Biochemist: The target is an ATP-dependent zinc protease domain-containing protein.

Target sequence: MFKKKTAGLVEPITLINGKNQITVLGKFDTGAQRTSIDKTLFEKLKLKSIGEVEVKNIHGTSKRPLAELVLIIKGKRLAARVNVADRSLRKFKVLIGRSTIFNNFIVDITKSHNSPLVGDLNESLRNWGKR

Starting binder: MRAKLERFHKLAKLAAYEGIDASDEMFSIANEVLDSGEVPDDLLDVIYKLLRPFGGNPERARQFKEKLDAAKRQ

Co-folded model of the target and the binder:
């Protein structure tokens, strides 16, 4: 009887810590256990570290700060614990992992929007200019 | 108007991907473009869809939408 929301690979993610709020595009990644956010978002949201977590990858083990915040994704308000990582070289500053996806979302890979909304504007500008 | 819309596009990218606050300039451009009467409604609709999540000011986004809807009725 419980329905999960369907999400595309890229969705607007609202991050909330008290009165501090930022909305950015985030990427759903079923290969990641935990949701992570870039260190600049951690700083802008005035989040505080509540501990550290070890994160293992093909290059070894690292320790990342852990933070608590509220996420709003496709209208669902979710309390989350997230890793804080350096995503300065990544296109998406928020990565939504299995800890957030589980029981909340079905990820529909047929929604292949790498740049939703922003890409729509670029296309509309090009079409307008050609006519 | 094209240069202003290209600037809006750049600001929208900064807001959507990096969380940079460009609210005042985004709304200034959006309202100027709407008031000009030179831009098609479908392009204005896309501008609203960006302002709502990434404009940094839900009240101003709602006001822009109301103004856009009013203009369409004329």
């Amino acid at each position: 009887m419980f329905k999960k929301k369907t999400a595309g690979l890229v969705e607007p993610i609202t991050l909330i810590n008290g009165k501090n709020q930022i909305t950015v595009l985030g990427k759903f990644d079923t290969g990641a256990q935990r949701t992570s956010i870039d260190k600049t978002l951690f700083e802008k949201l005035k989040l505080k570290s509540i501990g550290e977590v070890e994160v293992k990858n093909i290059h070894g083990t690292s320790k990342r700060p852990l933070a608590e915040l509220v996420l709003i994704i496709k209208g669902k308000r979710l309390a989350a614990r997230v890793n804080v990582a350096d995503r300065s070289l990544r296109k998406f500053k928020v990565l939504i992992g299995r800890s957030t996806i589980f029981n909340n979302f079905i990820v529909d890979i047929t929604k292949s929007h790498n740049s939703p909304l922003v890409g729509d504007l670029n296309e509309s500008l090009r079409n307008w200019g050609k006519r | 108007m094209r240069a202003k819309l290209e600037r809006f596009h750049k600001l929208a990218k900064l807001a959507a991907y990096e969380g940079i606050d460009a609210s005042d300039e985004m709304f200034s451009i959006a309202n100027e473009v709407l008031d000009s009467g030179e831009v098609p409604d479908d392009l204005l609709d896309v501008i609203y869809k960006l302002l709502r999540p990434f404009g940094g000011n839900p009240e101003r986004a709602r006001q822009f939408k109301e103004k856009l809807d009013a203009a369409k009725r004329q």

Structural biologist: Every structure and effect we discuss comes from a prediction model, with no binding measurements behind it.

Biochemist: Is binding to the target enhanced in the K13M/A15E/L50F/F54H mutant?

Structural biologist: No, predicted binding is greatly diminished. In binder helix 3, Phe54 covers the target's Pro12, Thr23, Val24, Leu25 and Leu117, whereas histidine only grazes Leu25. The binder shifts: Phe50 trades target Leu121 for Asn114, Met13 nearly leaves target Val118, and Ala16 loses its backbone hydrogen bond to target Leu25. A salt bridge from Glu15 to target Lys91 apparently cannot compensate, though no single substitution can be blamed.

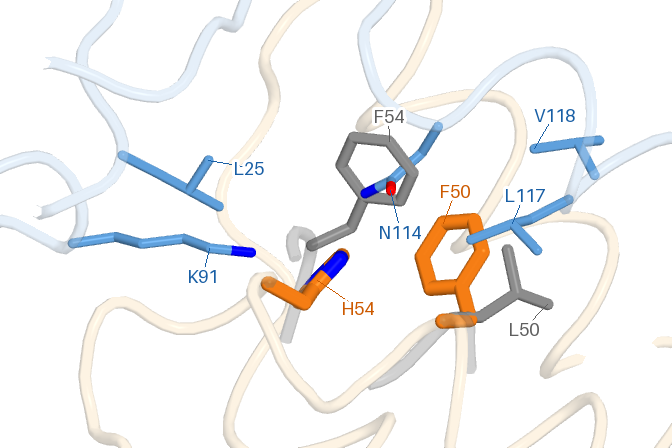
F54H and L50F near target Leu25, Asn114, Leu117 and Val118, with the old binder laid onto the new pose, old side chains gray, new ones orange and target residues blue. In every panel, a dashed line is a polar contact in that particular model; the text follows the consensus of the predictions, so the two can differ.

Biochemist: Hypothetically, would L50V make this binder worse at binding or better?

Structural biologist: Better, by prediction, so this becomes the working design. The smaller helix 3 side chain keeps target Leu117 and Leu121 but releases Val118, which binder Phe54 picks up. Valine may let the surfaces fit more closely, although binder His9 loses its hydrogen bond to that valine's backbone on the target.

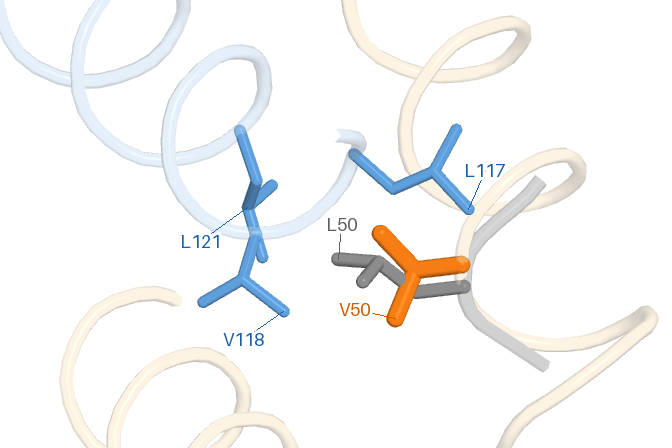
L50V beside target Leu117, Val118 and Leu121.

Biochemist: For binding, is V46I/P53V an upgrade or a downgrade?

Structural biologist: A predicted upgrade, and both substitutions are kept. Ile46 retains target Asp120 and Leu121, while Val53 settles against target Pro12 and Leu117, which proline only skimmed. Added hydrophobic contact or removing a proline from helix 3 could help, but the two substitutions aren't separated.

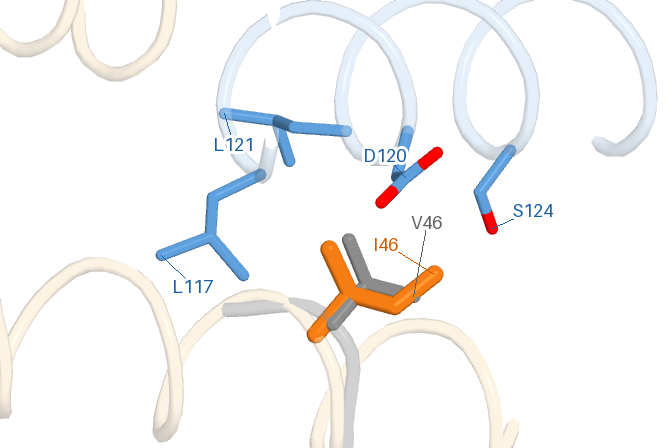
V46I among target Leu117, Asp120, Leu121 and Ser124.

Biochemist: How's binding affected by I20V/I46K?

Structural biologist: It isn't, really, in the model, so neither is adopted. Binder loop residue 20 remains at the fringe of target Lys44. Lys46 still lies against target Asp120 and Leu121 and adds a hydrogen bond to Ser124; its long aliphatic stem probably stands in for isoleucine.

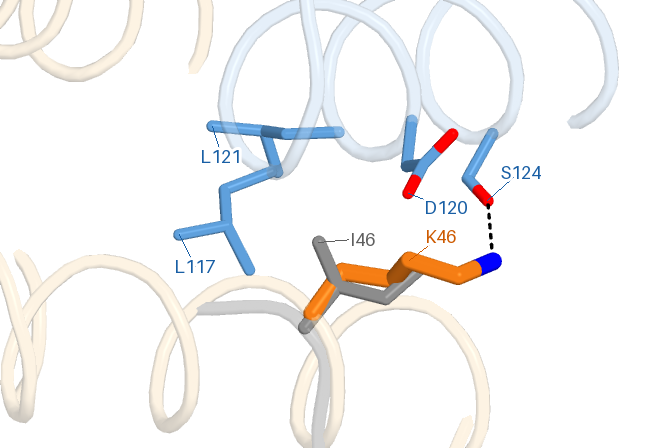
I46K beside target Asp120, Leu121 and Ser124.

Biochemist: Is V53K a gain-of-affinity substitution?

Structural biologist: No, it sharply reduces predicted affinity. Lysine keeps target Leu117 but loses Pro12. That nonpolar patch seems to suit a compact hydrophobic side chain, and may offer a charge little compensation for shedding water.

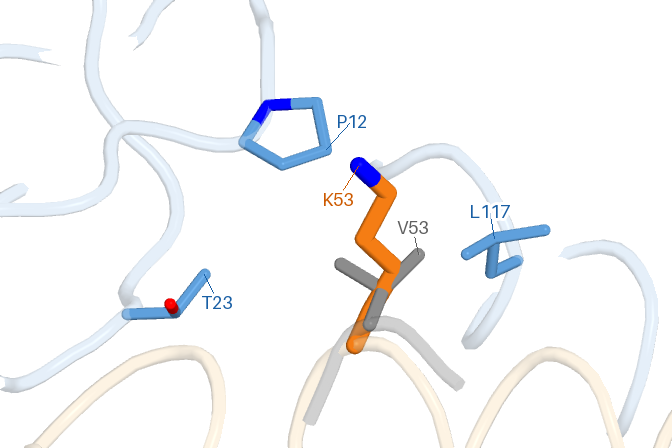
V53K near target Pro12, Thr23 and Leu117.

Biochemist: Does A15L/L43S enhance binding?

Structural biologist: No, modelled binding is diminished. Binder residue 15 hardly reaches the target either way. Leu43, in helix 3, rests on target Ser124 and Trp128; serine hydrogen-bonds to the Ser124 backbone but abandons the tryptophan. Losing that hydrophobic contact is a plausible cause.

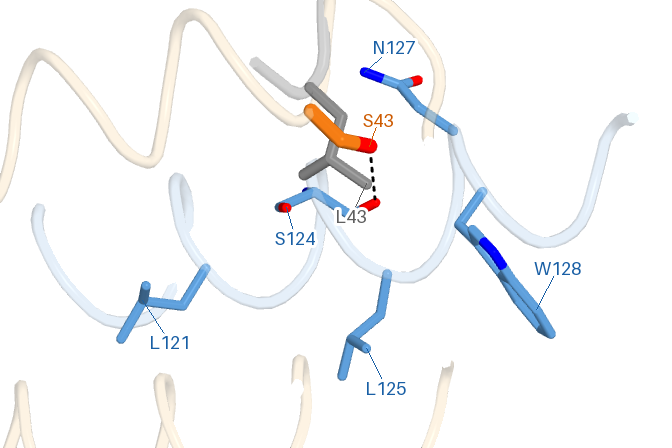
L43S with target Ser124, Leu125 and Trp128.

Biochemist: Would A15L/E38D make binding worse or better?

Structural biologist: Neither, by prediction. Residue 15, in binder helix 1, still only brushes target Thr23 and Val24, as loop residue 38 does target Trp128. Binder Lys13 and Phe54 lose target Val118 at no evident cost. The working design stands.

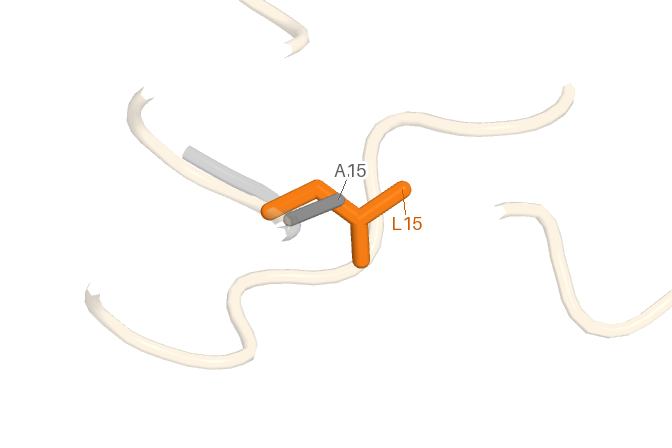
A15L, with no target residue close enough to draw.

Biochemist: Is R2I/H9W an upgrade or a downgrade?

Structural biologist: A computed downgrade. In helix 1, Ile2 meets target Trp128, which arginine scarcely reached, and Trp9 adds target Leu125 to histidine's partners, Leu121 and Asn122. Both gain contact, so the contacts don't explain the decline.

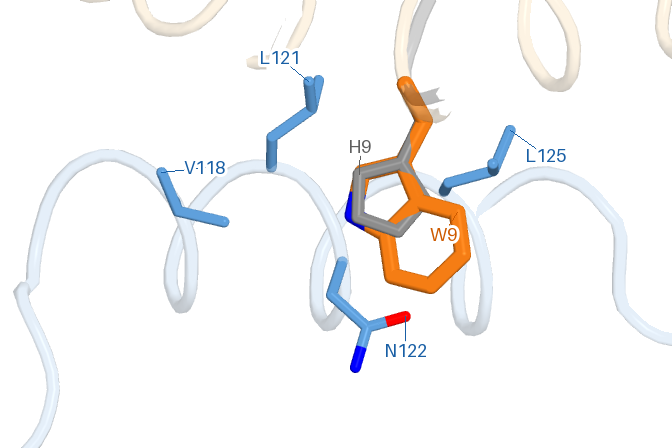
H9W beside target Leu121, Asn122 and Leu125.

Biochemist: How's binding affected by E38G?

Structural biologist: Hardly at all in the prediction, so Glu38 stays. This loop position is marginal to target Trp128 with or without a side chain, suggesting that the glutamate contributes little.

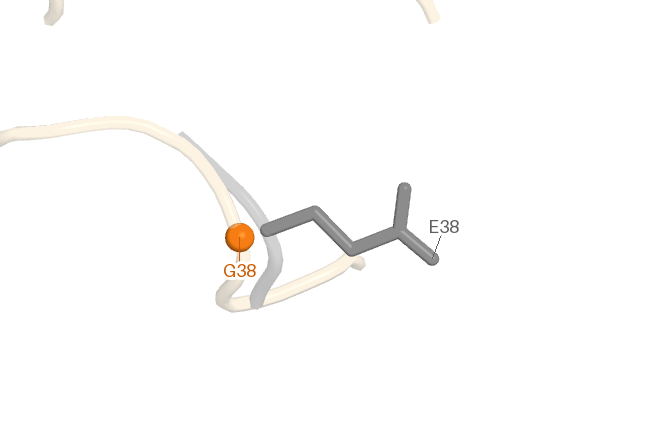
E38G, with no target residue near enough to show.

Biochemist: Is L5D/K13E/E38N/I47L a gain-of-affinity mutant?

Structural biologist: No, expected affinity falls steeply, and the binder can't be placed reliably. Beforehand, Leu5 in helix 1 lies on target Leu125 and Trp128, and Lys13 on target Val118, while binder residues 38 and 47 are peripheral. Aspartate facing hydrophobic residues is my suspect, but it isn't isolated.

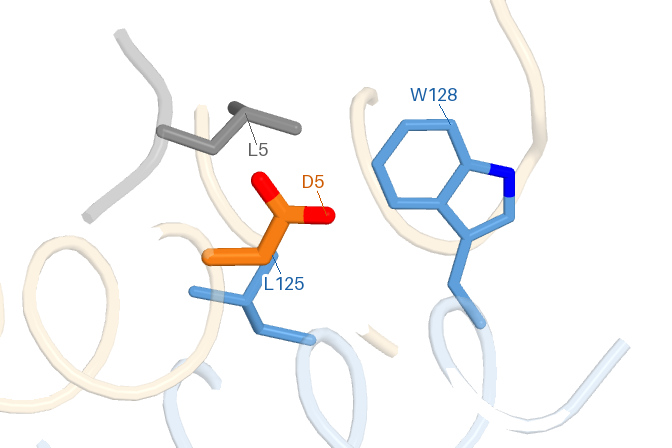
L5D laid onto the earlier design's pose, near target Leu125 and Trp128.

Biochemist: Is binding enhanced by I20V alone?

Structural biologist: No, it's essentially unaltered in the model, and Ile20 is retained. Either loop side chain only grazes target Lys44, so trimming one carbon probably removes little that matters.

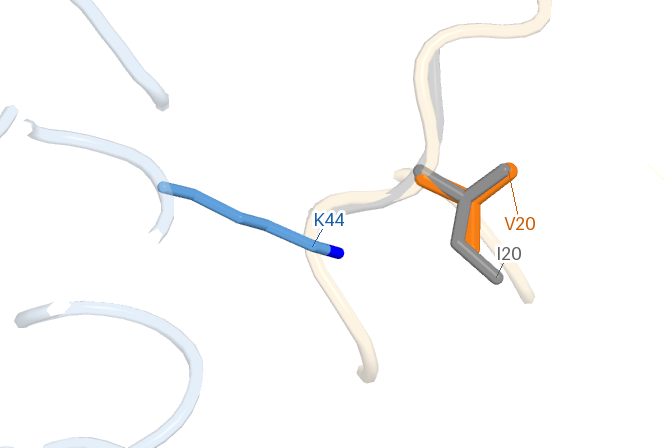
I20V near target Lys44.

Biochemist: Would A15L by itself make the binder worse or better?

Structural biologist: Neither better nor worse, as computed, so it isn't kept. Leucine remains at the edge of target Thr23 and Val24, and some contacts elsewhere with target Val118 and Leu121 lapse. This points to L43S as the damaging half of A15L/L43S.

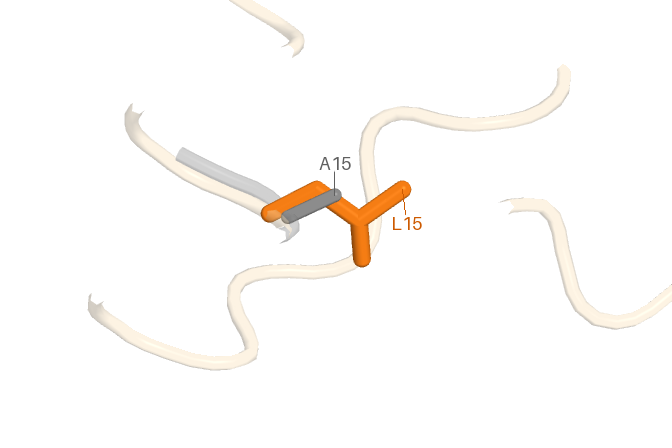
A15L, with no target residue within drawing range.

Biochemist: Is E38Y an upgrade or a downgrade?

Structural biologist: Neither; a predicted sideways move, also left behind. Tyrosine could in principle stack on target Trp128, but it makes as little contact as glutamate. This loop position appears indifferent to the side chains tried.

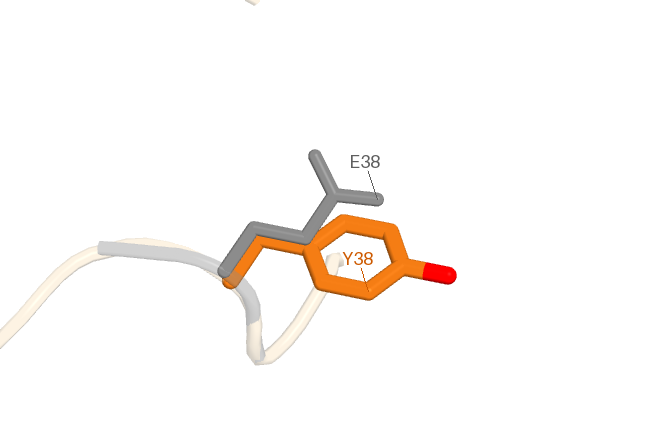
E38Y, with no target residue close enough to appear.

Biochemist: How's binding affected by M1L/G19Y?

Structural biologist: Very negatively in the prediction, which yields no trustworthy bound arrangement. Beforehand, binder Met1 only skims target Trp128, and the loop's Gly19 sits near target Ile22, Val24 and Lys44. Tyrosine might crowd that spot or distort the loop, though M1L can't be excluded.

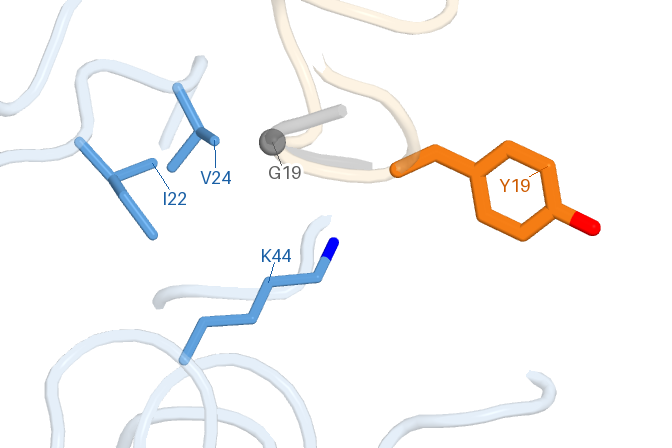
G19Y laid onto the earlier design's pose, near target Ile22, Val24 and Lys44.

Biochemist: Does K13L/L43D bring a gain in affinity?

Structural biologist: No, a large predicted loss. Leu13 keeps lysine's contact with target Val118. Asp43 replaces leucine's packing against target Ser124 and Trp128 with hydrogen bonds, while binder Leu5 loses target Leu125 and binder Tyr17 its bond to target Ser115. As with serine, polar bonds seem a poor exchange for leucine at 43, although K13L may contribute.

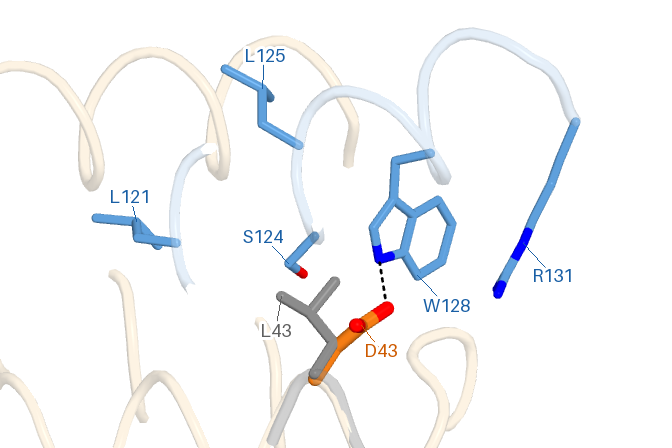
L43D among target Ser124, Leu125, Trp128 and Arg131.

Biochemist: Is binding enhanced by E6L/D21L/A22H/D41F?

Structural biologist: Yes, predicted binding is enhanced, and all four join the working design. Glu6 in helix 1 barely reached target Leu125, and none of the new residues there, in the loop at 21 and 22, or in helix 3 at 41 touches the target consistently. The contacts leave this gain unexplained.

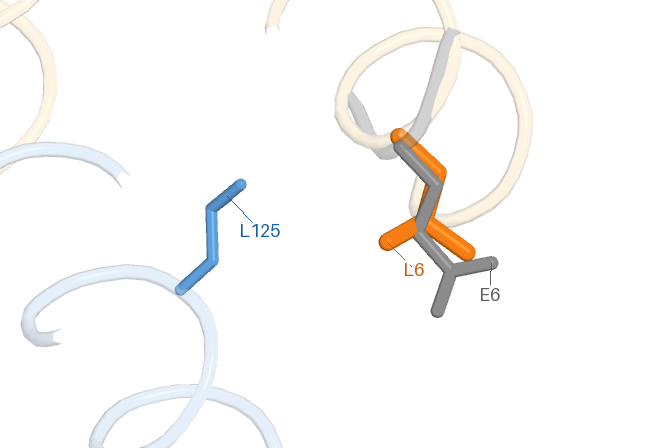
E6L near target Leu125.

Biochemist: Hypothetically, would H9F make binding worse or better?

Structural biologist: Far worse, the model says. Phenylalanine in helix 1 keeps target Leu121 and Leu125 but loses Asn122. Other contacts rearrange, with binder Phe8 leaving target Leu121 and binder Tyr17 losing its bond to target Ser115. Histidine's small, polar ring may fit best here, since the tryptophan-containing mutant also declined despite reaching Asn122.

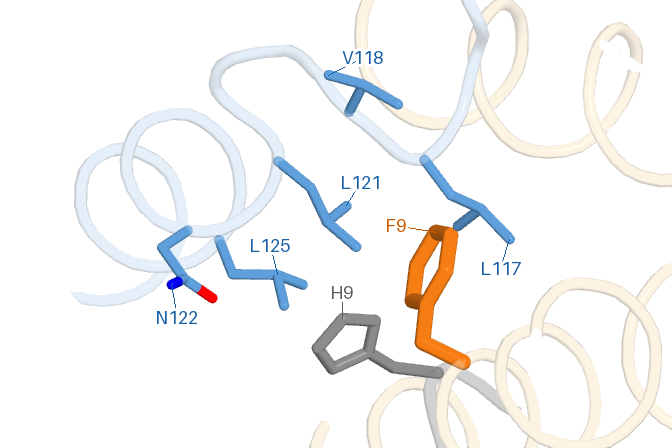
H9F beside target Leu121, Asn122 and Leu125.

Biochemist: Is G19D an upgrade or a downgrade?

Structural biologist: A severe predicted downgrade. In the working design, the Gly19 backbone hydrogen-bonds to target Lys44. With aspartate the binder moves, forming a salt bridge to target Arg87 and hydrogen bonds to the backbone of Lys91 and Phe92. Binder Ala16 and Tyr17 come away from target Leu25, and the new bonds apparently can't replace that anchor.

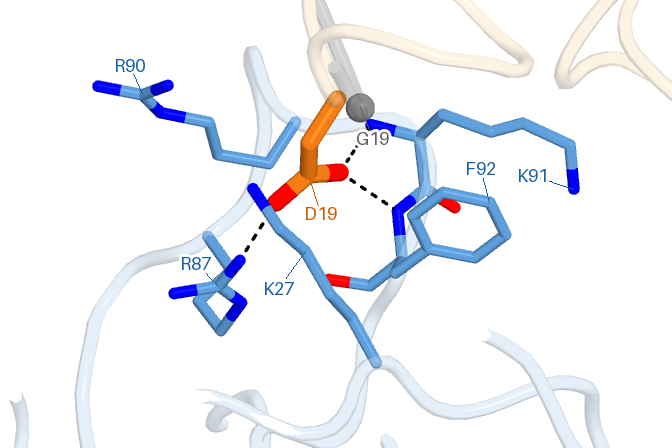
G19D with target Lys27, Arg87, Arg90, Lys91 and Phe92, the old binder laid onto the new pose.

Biochemist: Is I20K/F54W a gain-of-affinity mutant?

Structural biologist: No, computed affinity drops greatly. Lys20, like isoleucine, scarcely meets target Lys44, though it brings a like charge nearby. Trp54 keeps most of phenylalanine's partners but loses target Leu117, and binder Val53 loses target Pro12. An oversized ring, charge repulsion or both could be responsible.

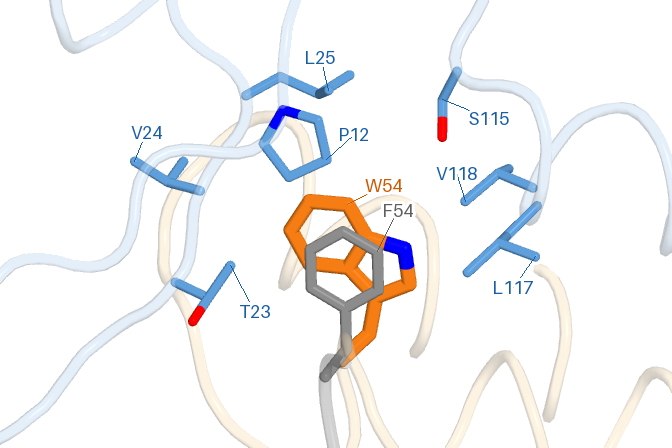
F54W against target Pro12, Thr23, Val24, Leu25, Leu117 and Val118.

Biochemist: Which design is best overall?

Structural biologist: The one carrying E6L/D21L/A22H/D41F/V46I/L50V/P53V. It is predicted to bind far better than the starting binder, with a confidently modelled interface.

Final sequence: MRAKLLRFHKLAKLAAYEGILHSDEMFSIANEVLDSGEVPFDLLDIIYKVLRVFGGNPERARQFKEKLDAAKRQ

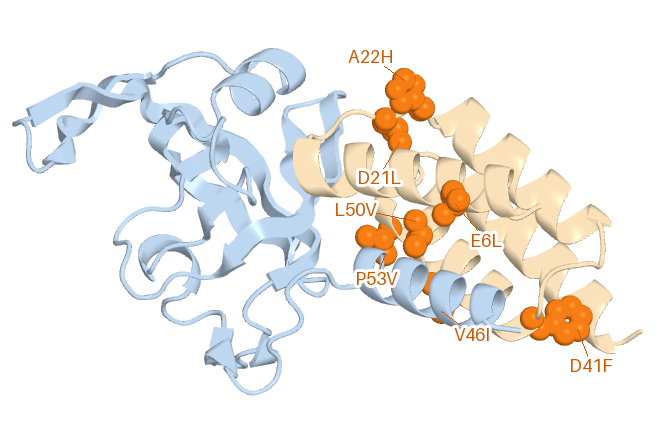
The final complex, with the target pale blue, the binder pale orange and side chains that differ from the start as orange spheres.

Biochemist: So what does this target want from a binder?

Structural biologist: The predictions favor well-fitted hydrophobic cover along the target's Leu117, Val118, Leu121, Leu125 and Trp128, extending to its Pro12 and Thr23 to Leu25. Binder helix 3 supplies leucine at 43, compact valines at 50 and 53, and phenylalanine at 54 spanning both patches. Position 46 accepts isoleucine or lysine. Helix 1 contributes Leu5, Phe8 and Lys13, with histidine preferred over larger or less polar rings at 9.

They also favor keeping binder Ala16 and Tyr17 against target Leu25, and glycine at binder position 19, whose backbone meets target Lys44. Binder positions 15 and 38 offer little with the substitutions tried, while changes outside the interface can help as a group.

On the binder, they argue against lysine at 53, phenylalanine at 9 and aspartate at 19. Less directly, the combined mutants warn against polar residues at 43, aspartate at 5, tyrosine at 19 and replacing Phe54. A new hydrogen bond or salt bridge is unlikely to improve predicted binding if it costs that hydrophobic packing.